Side-chain swaps in a nanobody against a bacterial UPF0175 family protein

The target was a bacterial UPF0175 family protein: MNIDIQLQLPESIFSTLHKGKDEIATLLKLCTAVKLYELQQLSQERAAELADMTRTEFLLALRDFKISPYQYSFDDAKQEVKAIIGR

The starting nanobody, numbered sequentially along its chain, was: QVQLQESGGGSVQAGGSLKLSCAASGRSLSGYRIGWFRQAPGQDREFVATIHPLGPALYADSVKGRFTISRDNAKNTGYLQMNSLKPEDTAVYYCAAIPVSKRPYEGNYAYWGQGTQVTVSS

Computed backbone of the complex, before any changes:
Amino acid sequence: MNIDIQLQLPESIFSTLHKGKDEIATLLKLCTAVKLYELQQLSQERAAELADMTRTEFLLALRDFKISPYQYSFDDAKQEVKAIIGR
Amino acid sequence: QVQLQESGGGSVQAGGSLKLSCAASGRSLSGYRIGWFRQAPGQDREFVATIHPLGPALYADSVKGRFTISRDNAKNTGYLQMNSLKPEDTAVYYCAAIPVSKRPYEGNYAYWGQGTQVTVSS
């Protein structure tokens, strides 16, 4: 179950970043998830959920923020690919 | 509402390369994963690769290191660069899209292209 929230953002942010509403919303959720994970406020799974990502996608995204995914394993990556395939 | 059109398929010798494109119209894919699937005659459709709008990409083991998925959100287009092609890569390749809010199981992909043939001869 998802809860909707409404945010007002300066128009200049969209033009500066060259992003539309959906992209900004996705980016906000990722940045929030990454920071709350770094601050140990969210588990890896809950942060991935907030970001609309699988665990593996989220851990790959953490590399761009130079944050250690100290509980991640390559077995987790294999399990996610199997889930996409439907196995 | 969203229409996906693949292009870039064709015939190539083993070891060669092709780049597939998936152009979307009707709606922006900025909130969607773009995925590539393929189906050879008499076989089940199989997952190839998927890319999140923010960049993370996942690949089937059979194509890792040889294929690269990418996207250009401004052009509303996804790409699949296929290198070191083998005869077993011969298939119809489909692009597909799924909202990021849904789990990326194959059955959840909401929009599918018509497919483009890739043929790799030995």

All structures and binding outcomes here were computed by a model, and none was measured.

The first mutant, S30A/V100P/Y105D, was a poorer predicted binder than the start. In the nanobody, S30 of CDR1 had rested against target E23, while V100 and Y105 of CDR3 met target D52 and A83. The mutant could not be placed reliably, so the cause stayed unclear, and the starting sequence remained the working design.

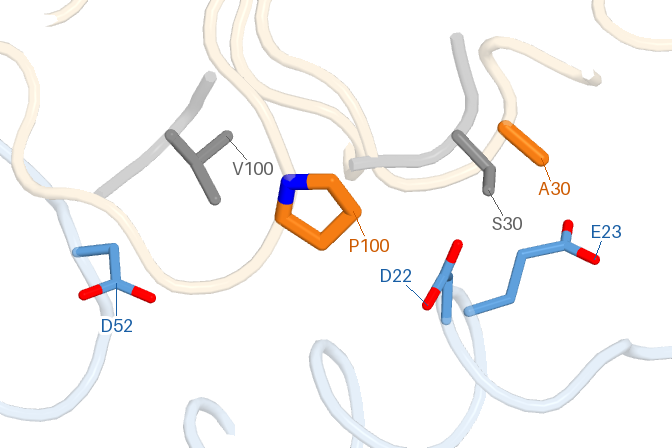
S30A and V100P near target D22, E23 and D52, with old side chains gray, new ones orange and target residues blue. Here and below, any dashes link polar atoms that lie close in one sampled model; the text goes by what most predictions agree on, which may be fewer bonds.

H52T/P104A/Y105F gave a large predicted loss. H52 in CDR2 had hydrogen-bonded to the backbone of target D52 and lain against target M53 and E57, while the two CDR3 residues touched target T54, A83 and I84. No trustworthy pose emerged. Threonine may be too short to stand in for the histidine ring, though that swap was not tested alone.

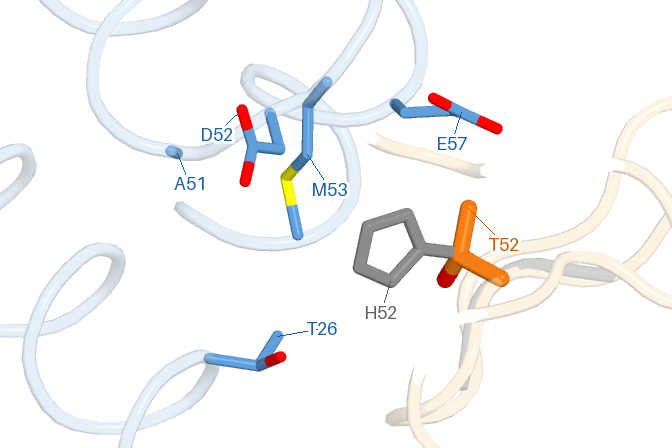
H52T, laid onto the earlier design's pose, with target D52, M53 and E57.

G31A/P56Y/S101R was predicted to boost binding and became the working design. In CDR2, Y56 kept the proline's contacts with target M53, L60 and A61 and reached target D64 with a hydrogen bond. Tyrosine plausibly suits this spot, offering a ring to the nonpolar patch and a hydroxyl to the acid beside it. In CDR1, A31 gained contact with target D22, to which binder S30 now hydrogen-bonded. R101 in CDR3 only grazed target N2 and D52, and binder L54 lost target M53. The credit could not be divided among the swaps.

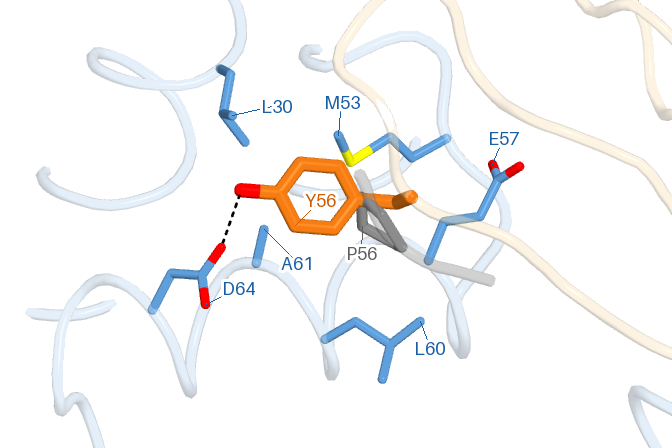
P56Y with target M53, L60, A61 and D64.

H52Y/L54F/Y56L was far inferior to the new working design by the score. It altered three CDR2 contacts at once: H52 at the target's D52 backbone, L54 on target T26 and L30, and Y56 at target D64. Leucine cannot make tyrosine's hydrogen bond, and the larger rings may have crowded the interface, but there was no dependable structure to check.

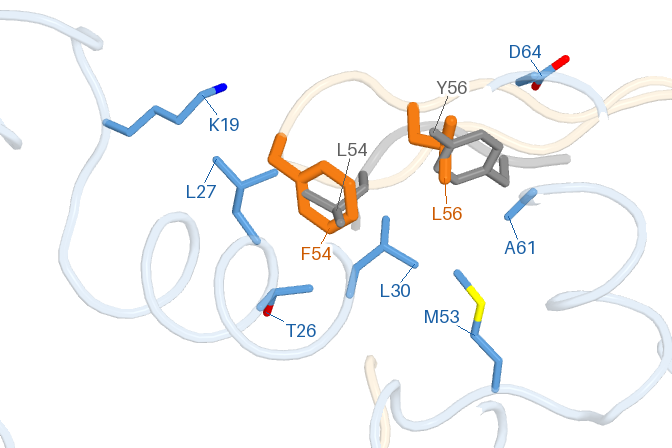
L54F and Y56L with target T26, L30, M53 and D64.

S30N/Y56K/V100I was predicted to be very damaging. The model found no convincing pose. Lysine would bring a charge to where the tyrosine ring had covered target M53, L60 and A61, a plausible cost even with target D64 nearby. The other swaps could also have disturbed contacts with target D22 and D52.

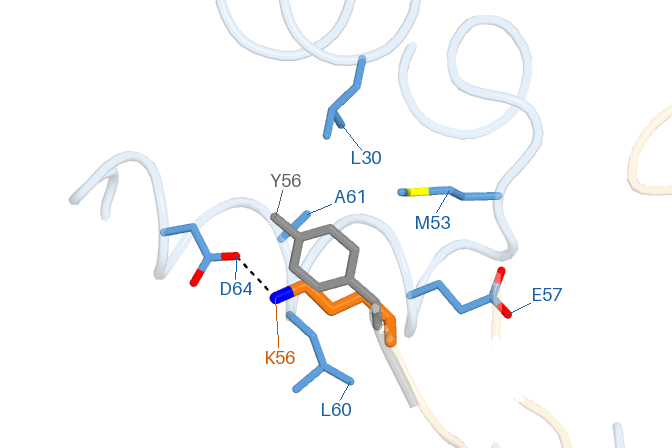
Y56K beside target M53, L60, A61 and D64.

For S30G/Y56T/L58F, the predicted loss was large. Glycine removed the hydroxyl facing target D22, threonine was probably too short to reach target D64, and phenylalanine added bulk where L58 of CDR2 had sat on target T56 and E57. With the mutant's placement uncertain, any of these could have mattered.

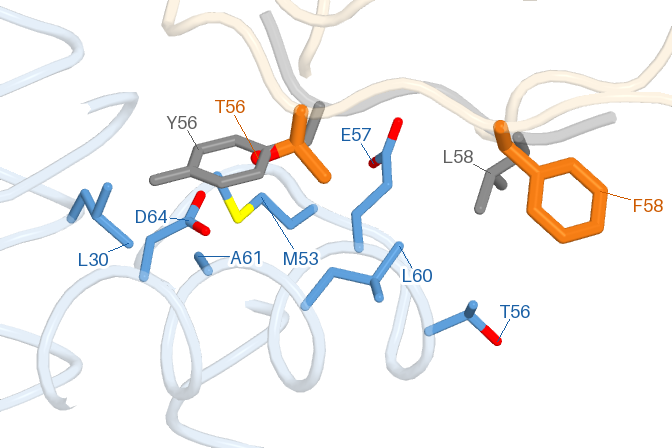
Y56T and L58F with target T56, E57, L60 and D64.

L58I/Y105R was superior by the score and was carried forward. I58 lay against target T56 and E57 just as leucine had, and binder position 105 had no stable contact either just before or after the swap. The contacts therefore did not explain the result. Isoleucine's branching might have fitted better, or arginine's charge might have complemented this acidic site from a distance.

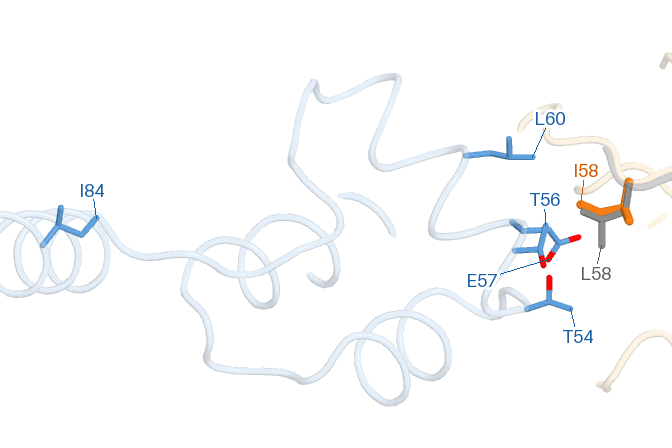
L58I with target T54, T56, E57 and L60.

I58V/V100T/R103F was predicted to diminish binding. V58, one carbon smaller than isoleucine, kept target T56 but lost target E57, and T100 only brushed target D52. In CDR3, F103 found target T54, where arginine had made no lasting contact. That addition apparently did not make up for the thinner packing or the lost positive charge.

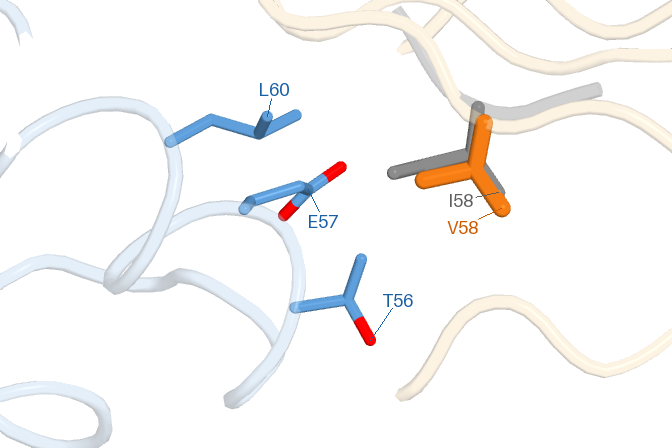
I58V next to target T56, E57 and L60.

A31Y/P104Q came out as a poorer predicted binder. Y31 still met target D22, Q104 still met target T54, and binder S30 even added packing against target D22. Nothing in these contacts accounted for the drop, although replacing proline may have loosened CDR3.

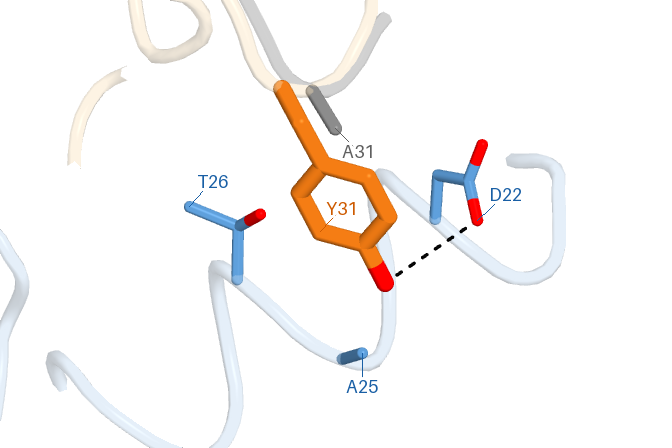
A31Y with target D22, A25 and T26.

H52Y/R101K/P104H was predicted to diminish binding sharply. No reliable complex was obtained. R101 had been marginal at the interface and P104 had leaned on target T54, whereas H52 held a hydrogen bond to the target backbone. Both smaller and larger replacements for this histidine had now accompanied large predicted losses, suggesting a specific fit, although always alongside other swaps.

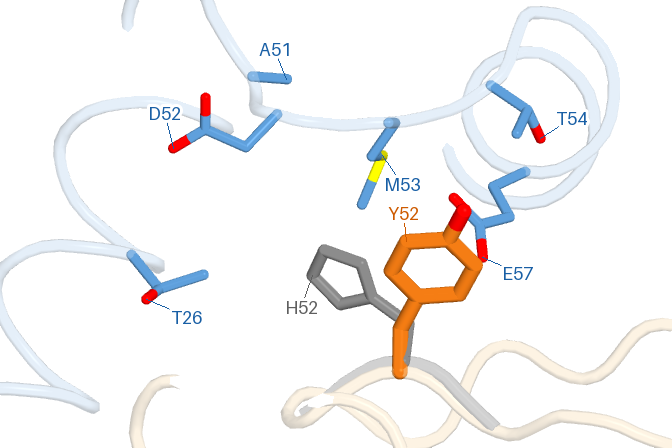
H52Y, laid onto the earlier design's pose, among target D52, M53 and E57.

By the score, A31G/Y56I/P104R was far inferior. G31 no longer held target D22, and R104 left target T54. I56 touched target E57, L60 and A61 but lost target M53 and D64, including the hydrogen bond. All three CDRs thus gave up contacts, which probably explained the size of the drop.

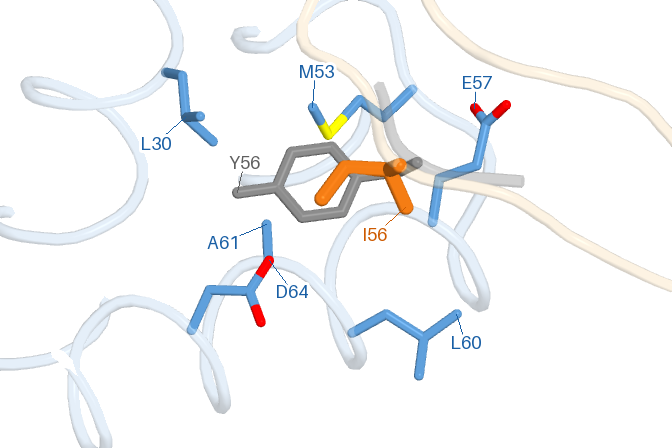
Y56I with target M53, E57, L60, A61 and D64.

S30H/V100L/R103Y brought a predicted loss. H30 both hydrogen-bonded to and pressed against target D22, L100 stayed on target D52, and Y103 found no steady partner. Elsewhere, binder R33 gained packing on target E57, but binder A31 and P104 came away from target D22 and T54. The bulkier residues at 30 and 100 may have kept their own contacts at their neighbours' expense.

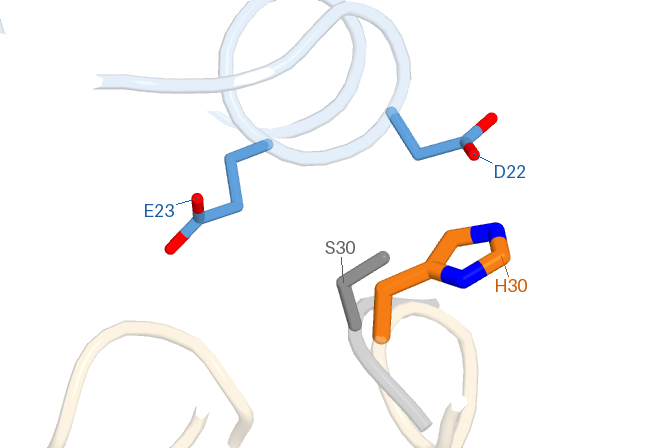
S30H beside target D22 and E23.

R33I/R103H was a much poorer predicted binder. R33 in CDR1 had formed a salt bridge with target E57 and a hydrogen bond to the backbone of target D52, and an isoleucine side chain can do neither. Since R103 had no stable contact, R33I was the likelier cause, though it was not isolated and the mutant's pose was unresolved.

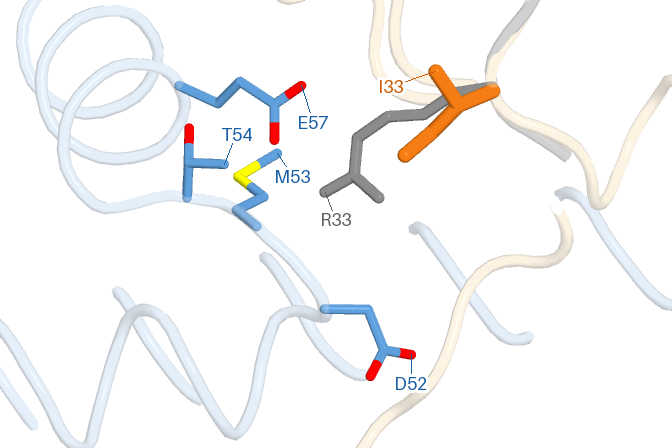
R33I, laid onto the earlier design's pose, with target D52 and E57.

A31G/Y56I was predicted to be damaging. G31 scarcely reached target D22. I56 covered target M53, E57, L60 and A61 but missed target D64, hinting that nonpolar coverage was only part of tyrosine's contribution. The same pair had fared worse when combined with P104R, which suggested that proline was preferable to arginine at binder position 104, at least in that background.

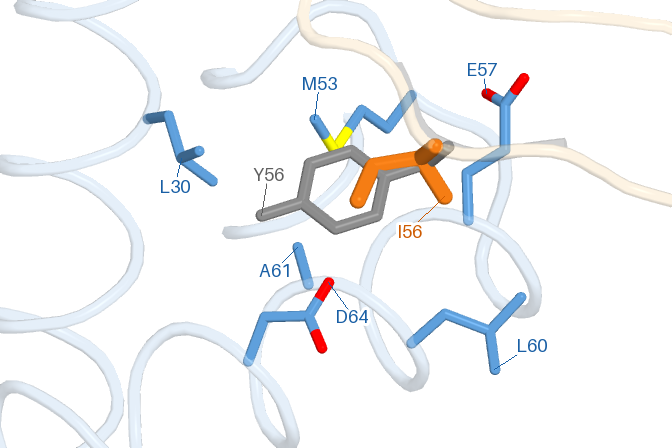
Y56I facing target M53, L60, A61 and D64.

S30K/R103Y was inferior by the score. K30 gave up serine's hydrogen bond to target D22 and only skimmed target E23, while binder A31 also lost its hold on target D22. Y103 picked up target T54, seemingly too little to compensate. Placing a lysine near two acids did not produce a salt bridge, perhaps because it was too long for this close approach.

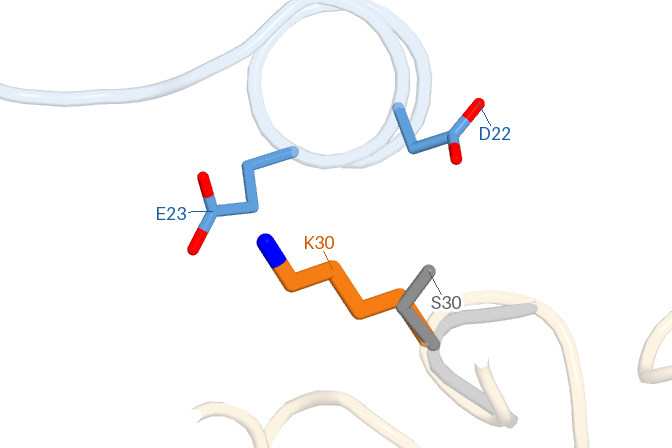
S30K near target D22 and E23, with the old binder laid onto the new pose.

Y56P/R101S, which restored two starting residues, gave a predicted loss. P56 retained target M53, E57, L60 and A61 but not D64, and S101 remained at the fringe of target D52. Binder S30 and L54 regained target E23 and M53, respectively. The missing hydrogen bond to target D64 was the most visible explanation, but arginine's charge could also have counted.

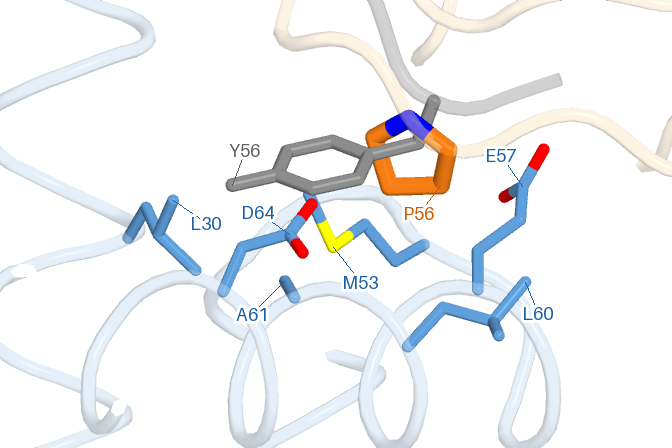
Y56P with target M53, E57, L60, A61 and D64.

L54A/V100A/G107E was predicted to be advantageous and became the working design. A54 made only glancing contact with target T26, L30 and M53, as did A100 with target D52, and E107 in CDR3 had no steady partner. Binder S30 traded its hydrogen bond to target D22 for simple packing. These lighter contacts offered no explanation for a predicted gain, though smaller side chains may have let the loops settle more easily.

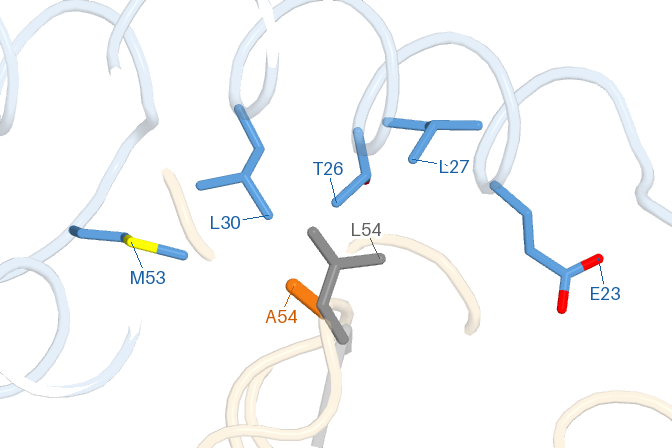
L54A with target T26, L30 and M53.

Y56M/A57G/A100F produced a large predicted loss. Methionine lacks the hydroxyl that had bonded to target D64. Glycine may have loosened CDR2 where A57 had lightly touched target L60, and phenylalanine put a large nonpolar ring by target D52. These remained guesses, since the model could not settle on a pose.

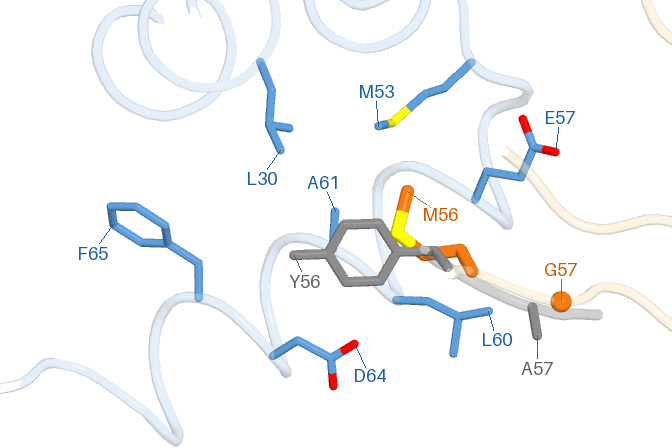
Y56M and A57G near target M53, L60, D64 and F65.

T50S/Y56G/R101E was predicted to be severely damaging. Again no credible pose was found. T50 in CDR2 had made no stable contact, but glycine at 56 removed the entire side chain spanning target M53, L60, A61 and D64. E101 may also have been repelled by target D52.

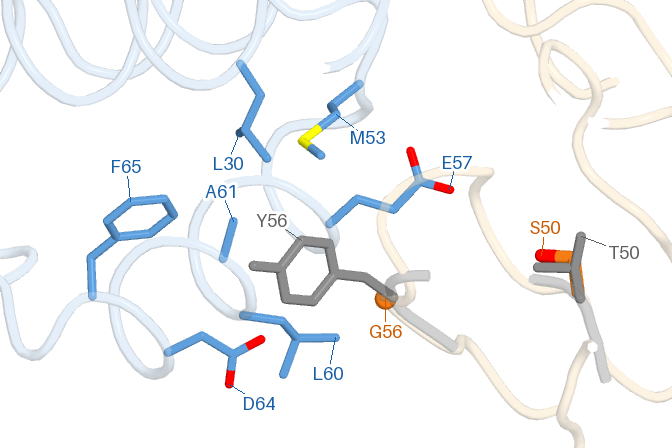
Y56G and T50S with target M53, E57, L60 and D64.

The best design overall carried G31A/L54A/P56Y/L58I/V100A/S101R/Y105R/G107E. It was far superior to the start by the score, and its interface was modelled with moderate confidence.

Its sequence was: QVQLQESGGGSVQAGGSLKLSCAASGRSLSAYRIGWFRQAPGQDREFVATIHPAGYAIYADSVKGRFTISRDNAKNTGYLQMNSLKPEDTAVYYCAAIPARKRPREENYAYWGQGTQVTVSS

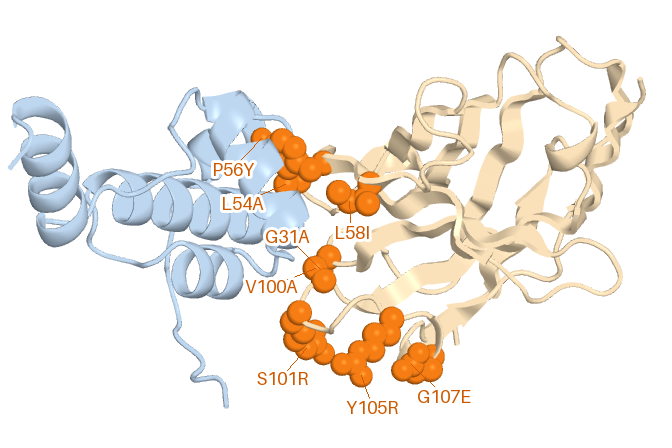
The whole final complex, with the target pale blue, the binder pale orange and side chains that differ from the start as orange spheres.

Against this largely helical, acid-rich site, the predictions favored a binder anchored through CDR1 and CDR2. Binder R33 and H52 both hydrogen-bonded to the backbone of target D52, with the arginine also pairing with target E57 and the histidine lying on target M53 and E57. At binder position 56 they favored tyrosine, which covered target M53, L60 and A61 while bonding to target D64. Every mutant that replaced R33, H52 or Y56 was a poorer predicted binder, although each carried other swaps too.

Around that core, the predictions favored small residues, S30 and A31, against target D22, a branched nonpolar I58 on target T56 and E57, and P104 on target T54. The binder's framework N73 added a hydrogen bond to target E23. Alanine sufficed at binder positions 54 and 100, while the roles of R101, R105 and E107 stayed unexplained. The predictions argued against long side chains at 30, aromatic bulk at 31, 54, 58 or 100, and exchanging R103 for a ring, with the caution that all of this came from combined swaps. An extra contact at the edge was no guarantee of a predicted gain, particularly when an existing one was lost.